How can a binder cover greasy side chains on an exposed β-sheet while satisfying the polar groups around them? That is the problem posed by the S4 RNA-binding domain of tyrosine--tRNA ligase from Opitutus terrae, where strands and loops mix aromatic and aliphatic residues with lysines, asparagines and a histidine.

Target sequence: APLVELLVHAGLAPSKGQARKDIDGGGIYVNNARVGEASRAVTTGELLFGKYLLLRKGKRTYTVVKI

Starting nanobody (VHH): QVQLVESGGGLVQPGGSLRLSCAASGFSFLSYENATLGWFRQAPGQGLEAVAAIELDGGGTYYADSVKGRFTISRDNSKNTLYLQMNSLRAEDTAVYYCAAWPRRSPSDDVYFQYWGQGTLVTVSS

A model of the two together, with the target as the first chain:
């Protein structure tokens, strides 16, 4: 699923529009790496244990999504 | 309301061992078969690092490469408690360790409800 949809489903953003703004603003991290583009593919190297994606908003708001 | 409470942290010398516990309330490991439980850690100034996870359905266990062979995740369903046995500890294992749980409403859900403990500090220093 697209990163913006994952952010909404995980509760890190209230809408896809806000998720895109958060990504463009540099506040979204995937496996502790800042993401600048909402449409980029998640690589297998970013998956925890090959199954989970660690998402962060800002400095300390974390969630995990099973892929 | 789901709560997770970690314990067992402390100061230990390199090469030593600790066992962390995470007591869960507000859901039952026996009744919530579709949950995943895990341990994460955060050293000062670092992002959160996944350490280990266990799936309650099927019992799959997973470890970060940095801890394989040294750490063991386990659970006691009758005590509703998750454990992390940490052996051969190193200075780089120093962190606040958090217990986390992702109970699912059904096995087909790909969205998790996430709950986190408040953390327990492990310091590995001579």
């Amino acid at each position: 699923a697209p990163l913006v949809e994952l952010l909404v489903h995980a509760g890190l953003a209230p809408s896809k529009g806000q998720a895109r703004k958060d990504i463009d603003g540099g506040g979204i991290y995937v496996n502790n790496a800042r993401v600048g583009e909402a449409s980029r593919a998640v690589t297998t190297g970013e998956l925890l244990f090959g199954k989970y994606l660690l998402l962060r908003k800002g400095k300390r708001t974390y969630t995990v999504v099973k892929i | 309301q789901v709560q997770l409470v970690e314990s067992g942290g402390g100061l230990v010398q390199p090469g030593g061992s600790l066992r962390l516990s995470c007591a869960a309330s507000g859901f039952s490991f026996l009744s919530y078969e579709n949950a995943t439980l895990g341990w994460f850690r955060q050293a000062p100034g670092q992002g959160l690092e996944a350490v280990a996870a266990i799936e309650l359905d099927g019992g799959g266990t997973y470890y970060a490469d940095s801890v394989k062979g040294r750490f063991t995740i386990s659970r006691d369903n009758s005590k509703n408690t998750l454990y992390l046995q940490m052996n051969s500890l190193r200075a780089e294992d120093t962190a606040v360790y958090y217990c986390a749980a992702w109970p699912r409403r059904s096995p087909s859900d790909d969205v998790y409800f996430q709950y986190w403990g408040q953390g327990t500090l492990v310091t590995v220093s001579s």

Each chain is numbered sequentially, without an antibody scheme. Nothing here is measured in a lab: every structure and every effect comes from computational prediction. Each step is compared with the parent, the best design up to that point.

Step 1. Is binding to the target worse or better with E55Y in CDR2?

Prediction: Worse. Binder E55 forms a salt bridge with target K51 and a hydrogen bond with target Y52. With tyrosine there, the complex cannot be modelled reliably. Losing the negative charge beside the lysine is a plausible cause, and the parent keeps E55.

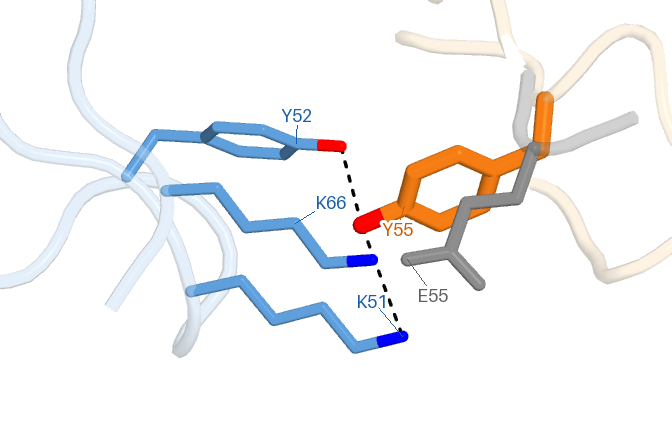
E55Y, with the old side chain in gray, the new one in orange and target K51, Y52 and K66 in blue. Throughout, dashed lines are the polar contacts of just the one model drawn; the description keeps to bonds found in a majority of the models.

Step 2. Does A35L in CDR1 compromise recognition of the target?

Prediction: No, recognition is essentially unaffected. Neither side chain makes a lasting contact with the target. Elsewhere, binder L48, Y112 and W116 gain packing against target L54, V65 and V64, respectively, without clear benefit. The swap is not kept.

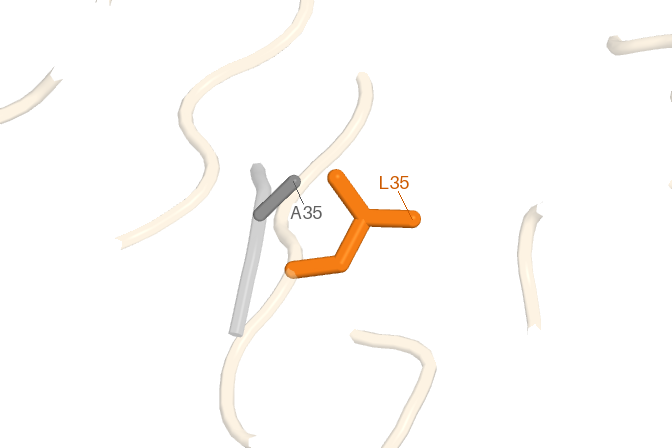
A35L, with no target residue near enough to draw.

Step 3. What does E55I in CDR2 do to complex formation?

Prediction: Complex formation is disfavoured. Isoleucine can reproduce neither glutamate's salt bridge to target K51 nor its hydrogen bond to target Y52, and no dependable binding arrangement emerges. An aromatic and an aliphatic replacement both fall short, suggesting that the carboxylate matters. E55 stays.

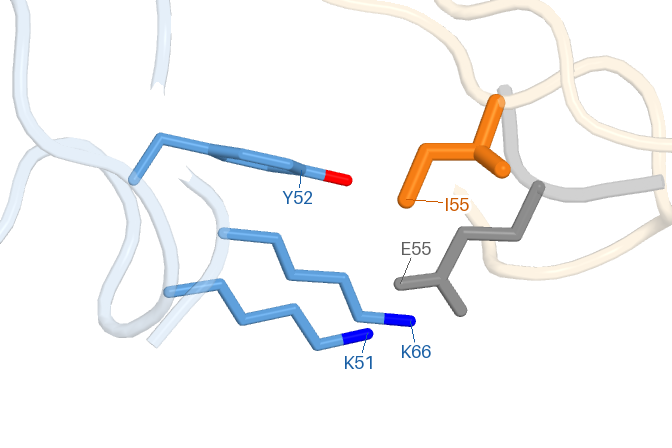
E55I beside target K51, Y52 and K66.

Step 4. How do Y62I in CDR2 and R104D and Q114H in CDR3 look for binding together?

Prediction: Poor; modelled binding deteriorates. In the parent, binder Y62 rests against target F49 and K51 and hydrogen-bonds to that lysine, while binder Q114 touches and hydrogen-bonds to target T63. Binder R104 lies near the like charge of target K66, so aspartate might seem helpful. The variant's placement is too uncertain to test that idea, however, and no single swap can be blamed. All three are dropped.

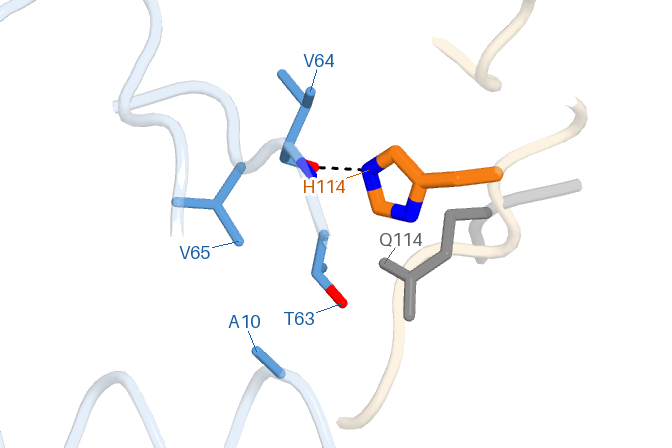
Q114H with target A10, T63, V64 and V65.

Step 5. Is binding worse or better with S28T and T36V in CDR1 plus Q114F in CDR3?

Prediction: Far better. Binder position 114 trades its contact with target T63 for packing against target L54, Y62 and V64, a hydrophobic patch suited to a phenyl ring. Binder V36 settles against target Y52, which threonine only grazes, while position 28 has no regular partner before or after.

Elsewhere, binder W102 gains contact with target Y52, binder R105 hydrogen-bonds to the backbone of target A10, and binder D110 hydrogen-bonds to target H9. Binder L48 loses its backbone hydrogen bond to target N32 and its packing against target Y62. Better burial of nonpolar surface may explain the gain, but the swaps' individual shares are unknown. All three enter the new parent.

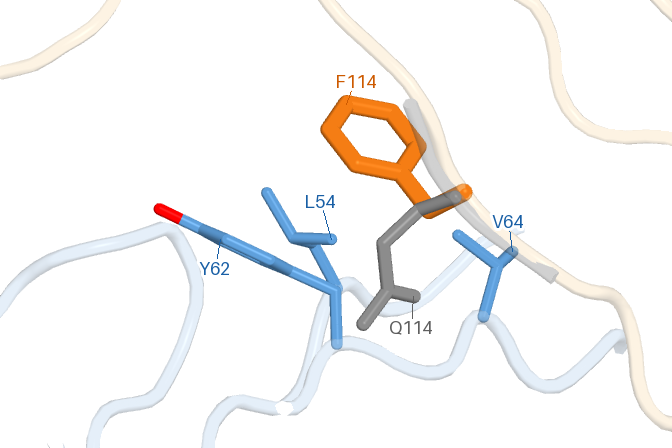
Q114F with target L54, Y62 and V64, the old binder laid onto the new pose.

Step 6. Does W102Y in CDR3 compromise recognition?

Prediction: Yes, severely. Tyrosine still touches target Y52 and V64, as tryptophan does, but binder R105 loses its hydrogen bond to target A10. The smaller, more polar side chain may fill the space less well and let the loop shift. The parent retains W102.

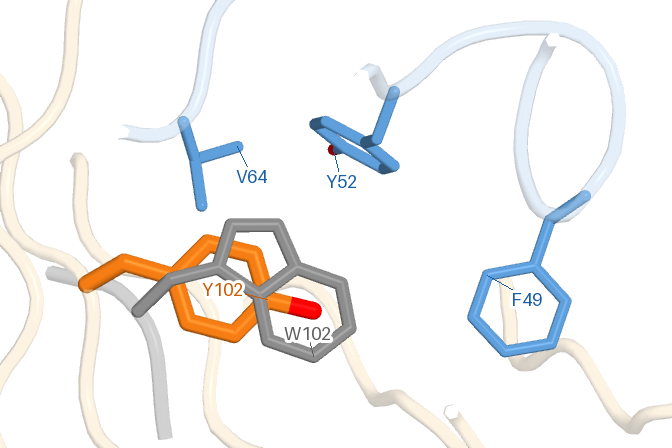
W102Y with target F49, Y52 and V64.

Step 7. What is the effect of N34E in CDR1 on complex formation?

Prediction: Complex formation is about the same. Neither asparagine nor glutamate consistently reaches the target, so the added charge probably has little to attract or repel. The parent is unchanged.

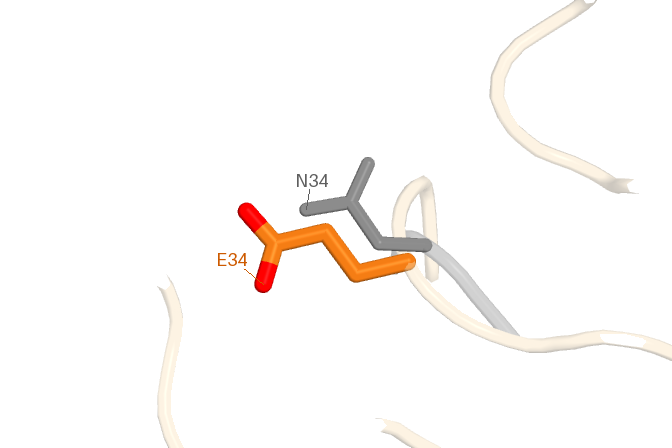
N34E, with no target residue within drawing range.

Step 8. How does F114Y in CDR3 look for binding?

Prediction: Very poor; computed binding deteriorates sharply. Both rings lie against target L54, Y62 and V64, so the contacts alone do not explain the drop. One possibility is that the added hydroxyl gives up water on entering this patch and finds no partner in return. F114 stays.

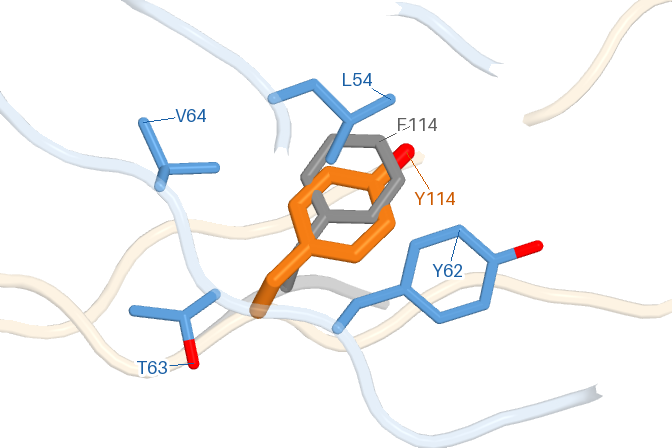
F114Y with target L54, Y62, T63 and V64.

Step 9. Is binding worse or better with S106P in CDR3?

Prediction: Better. Neither residue holds a contact with the target, so any explanation is indirect. Proline restricts the backbone and may steady the loop in a shape that fits the site. P106 is carried forward.

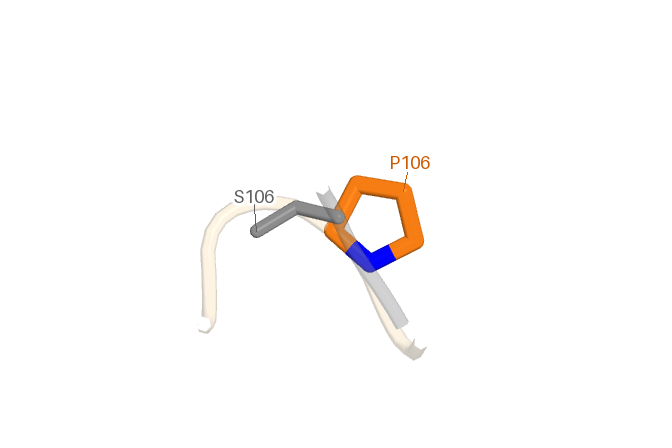
S106P, with no target residue close enough to show.

Step 10. Does W102E in CDR3 compromise recognition?

Prediction: Yes, recognition is greatly compromised. Tryptophan covers target Y52 and V64, whereas the glutamate variant finds no convincing position on the target. A carboxylate is a poor match for that surface. Since tyrosine also fares badly, the broad indole ring itself seems important, and it is retained.

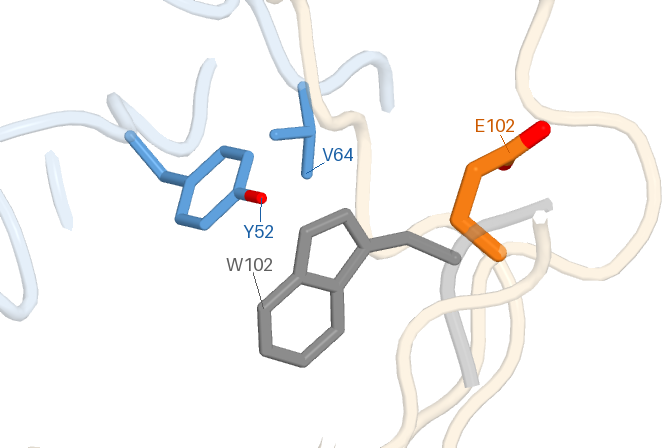
W102E with target Y52 and V64, the variant laid onto the parent's pose.

Step 11. How does complex formation respond to R105V in CDR3?

Prediction: It is disfavoured. Arginine reaches the backbone of target A10 and hydrogen-bonds to it. Valine's short side chain has no donor and makes no lasting contact, which probably accounts for the loss. The swap is discarded.

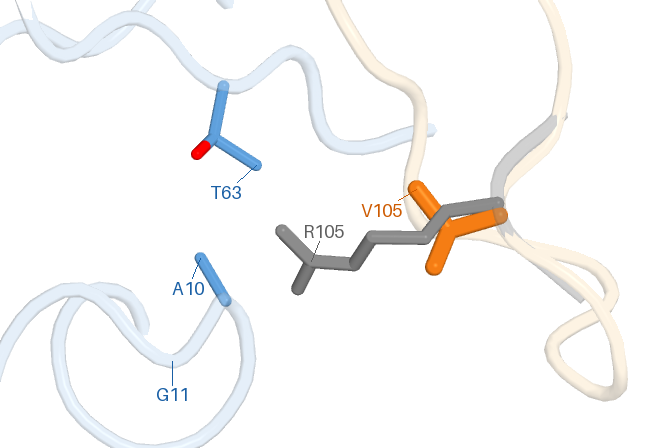
R105V near target A10, G11 and T63.

Step 12. How does R105Y, at the same position, look for binding?

Prediction: Poor; binding is expected to weaken. Tyrosine can donate a hydrogen bond, yet it neither replaces the one to target A10 nor finds another stable contact. Arginine's reach and flexibility may be what let it meet that backbone. R105 remains.

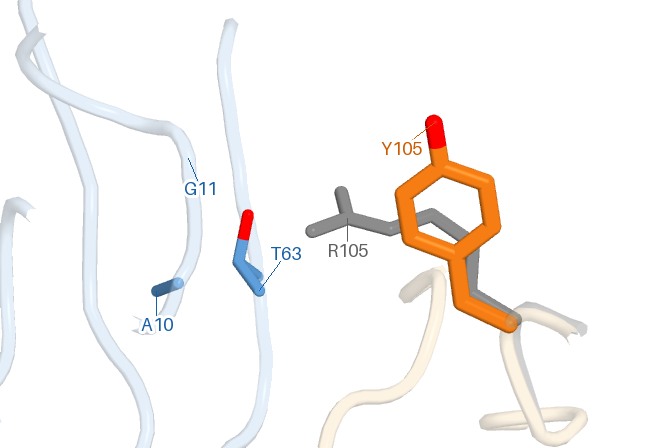
R105Y near target A10, G11 and T63.

Step 13. Is binding worse or better with Y62I alone in the binder's CDR2?

Prediction: Better. Isoleucine keeps the packing against target F49 but gives up tyrosine's hydrogen bond to target K51. Binder F40 and W102 now also meet target F49, while binder L48 loses contact with target N32. The smaller side chain may let a hydrophobic cluster close around the phenylalanine. I62 joins the parent. The same swap is part of the losing trio in step 4, on a different parent, so a group's result need not hold for each member.

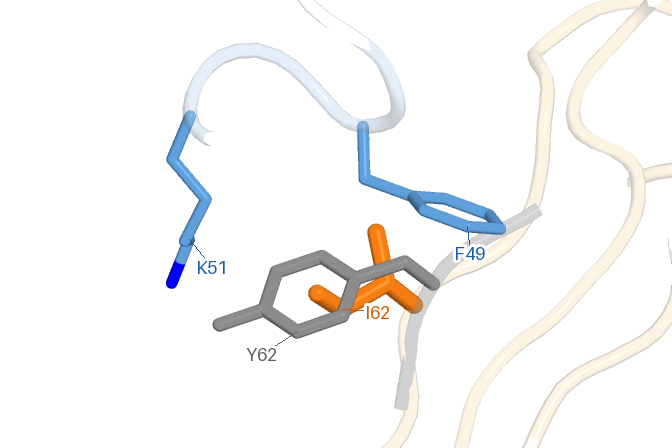
Binder Y62I beside target F49 and K51.

Step 14. Does D110I in CDR3 compromise recognition?

Prediction: Yes, by a wide margin. Aspartate both touches and hydrogen-bonds to target H9, while its backbone pairs with that of target K66. Isoleucine keeps the backbone bond and lies against both residues, but the hydrogen bond to H9 disappears, as does binder V111's contact with it. Nonpolar contact apparently cannot replace this polar link. D110 stays.

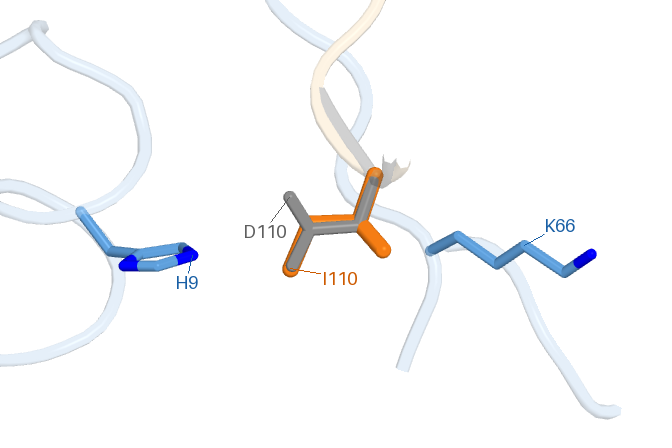
D110I with target H9 and K66.

Step 15. What happens to complex formation with A53M in CDR2 plus D110W and Y112W in CDR3?

Prediction: It is strongly disfavoured. Binder M53 touches target F49, as alanine does. Binder W110 spreads over target L6, H9 and V65 but lacks the hydrogen bond to H9. Binder W112 keeps contact with target V64 and exchanges target Y52 for V65 and K66. Both CDR3 positions retain their backbone bonds.

Target Y52 also loses its packing with binder V36 and its hydrogen bond with binder E55, and target F49 parts from binder W102. The added bulk may pry the interface apart, though no one swap can be held responsible. None is kept.

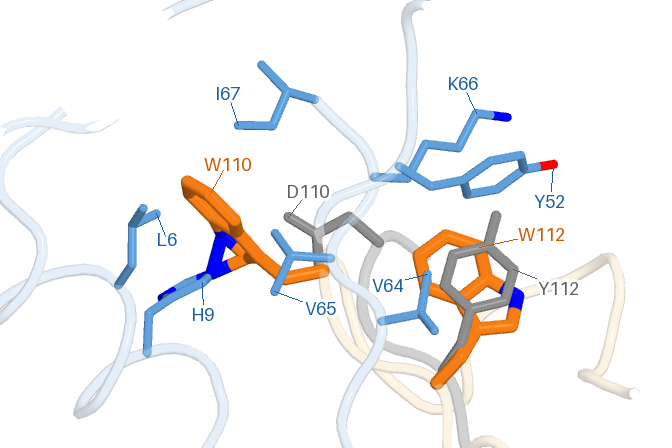
D110W and Y112W with target L6, H9, Y52, V64, V65, K66 and I67.

Step 16. How does R105P in CDR3 look for binding?

Prediction: Very poor; modelled binding falls steeply. Like valine and tyrosine, proline loses the hydrogen bond to target A10 and gains no stable contact. Its larger penalty may reflect a distorted loop, now with two prolines in a row. The parent keeps R105.

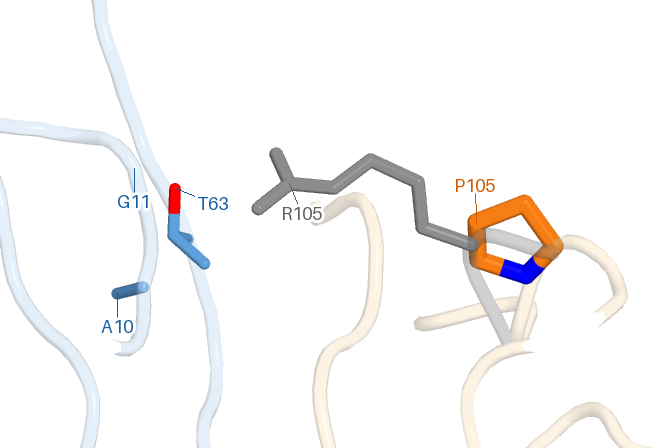
R105P near target A10, G11 and T63.

The best design overall carries S28T, T36V, Y62I, S106P and Q114F. It is predicted to bind far better than the starting nanobody, and its interface is modelled with confidence.

Final sequence: QVQLVESGGGLVQPGGSLRLSCAASGFTFLSYENAVLGWFRQAPGQGLEAVAAIELDGGGTIYADSVKGRFTISRDNSKNTLYLQMNSLRAEDTAVYYCAAWPRRPPSDDVYFFYWGQGTLVTVSS

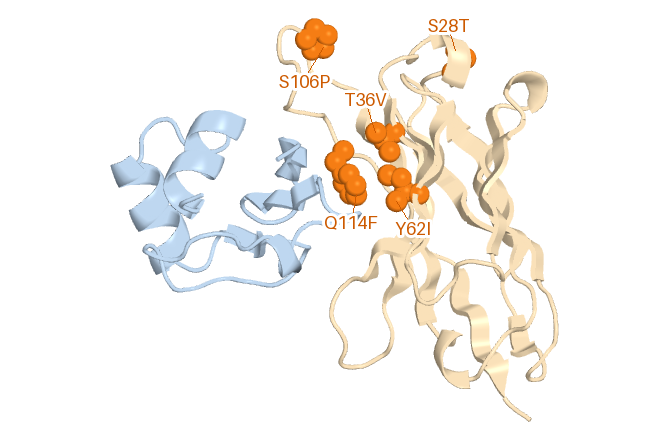
The final complex, with the target in pale blue, the binder in pale orange and side chains that differ from the start as orange spheres.

The predictions favour a closely fitted hydrophobic core on this target. Binder F40, A50, A53 and I62 gather around target F49, and binder V36 meets target Y52. Binder position 102 is best served by tryptophan, spanning target F49, Y52 and V64, and position 114 by phenylalanine, against target L54, Y62 and V64. Binder V111 and W116 extend the contact surface, although neither is tested by a swap.

Around that core, the predictions favour specific polar partners: a carboxylate at binder 55 for target K51 and Y52, aspartate at 110 for target H9, and arginine at 105 for the backbone of target A10. The backbones of binder D110 and Y112 pair with the target strand at K66 and V64, and proline suits binder 106 but not 105. The computed results argue against trading those polar side chains for hydrophobic ones, shrinking or charging position 102, adding a hydroxyl at 114, or enlarging 53, 110 and 112 together.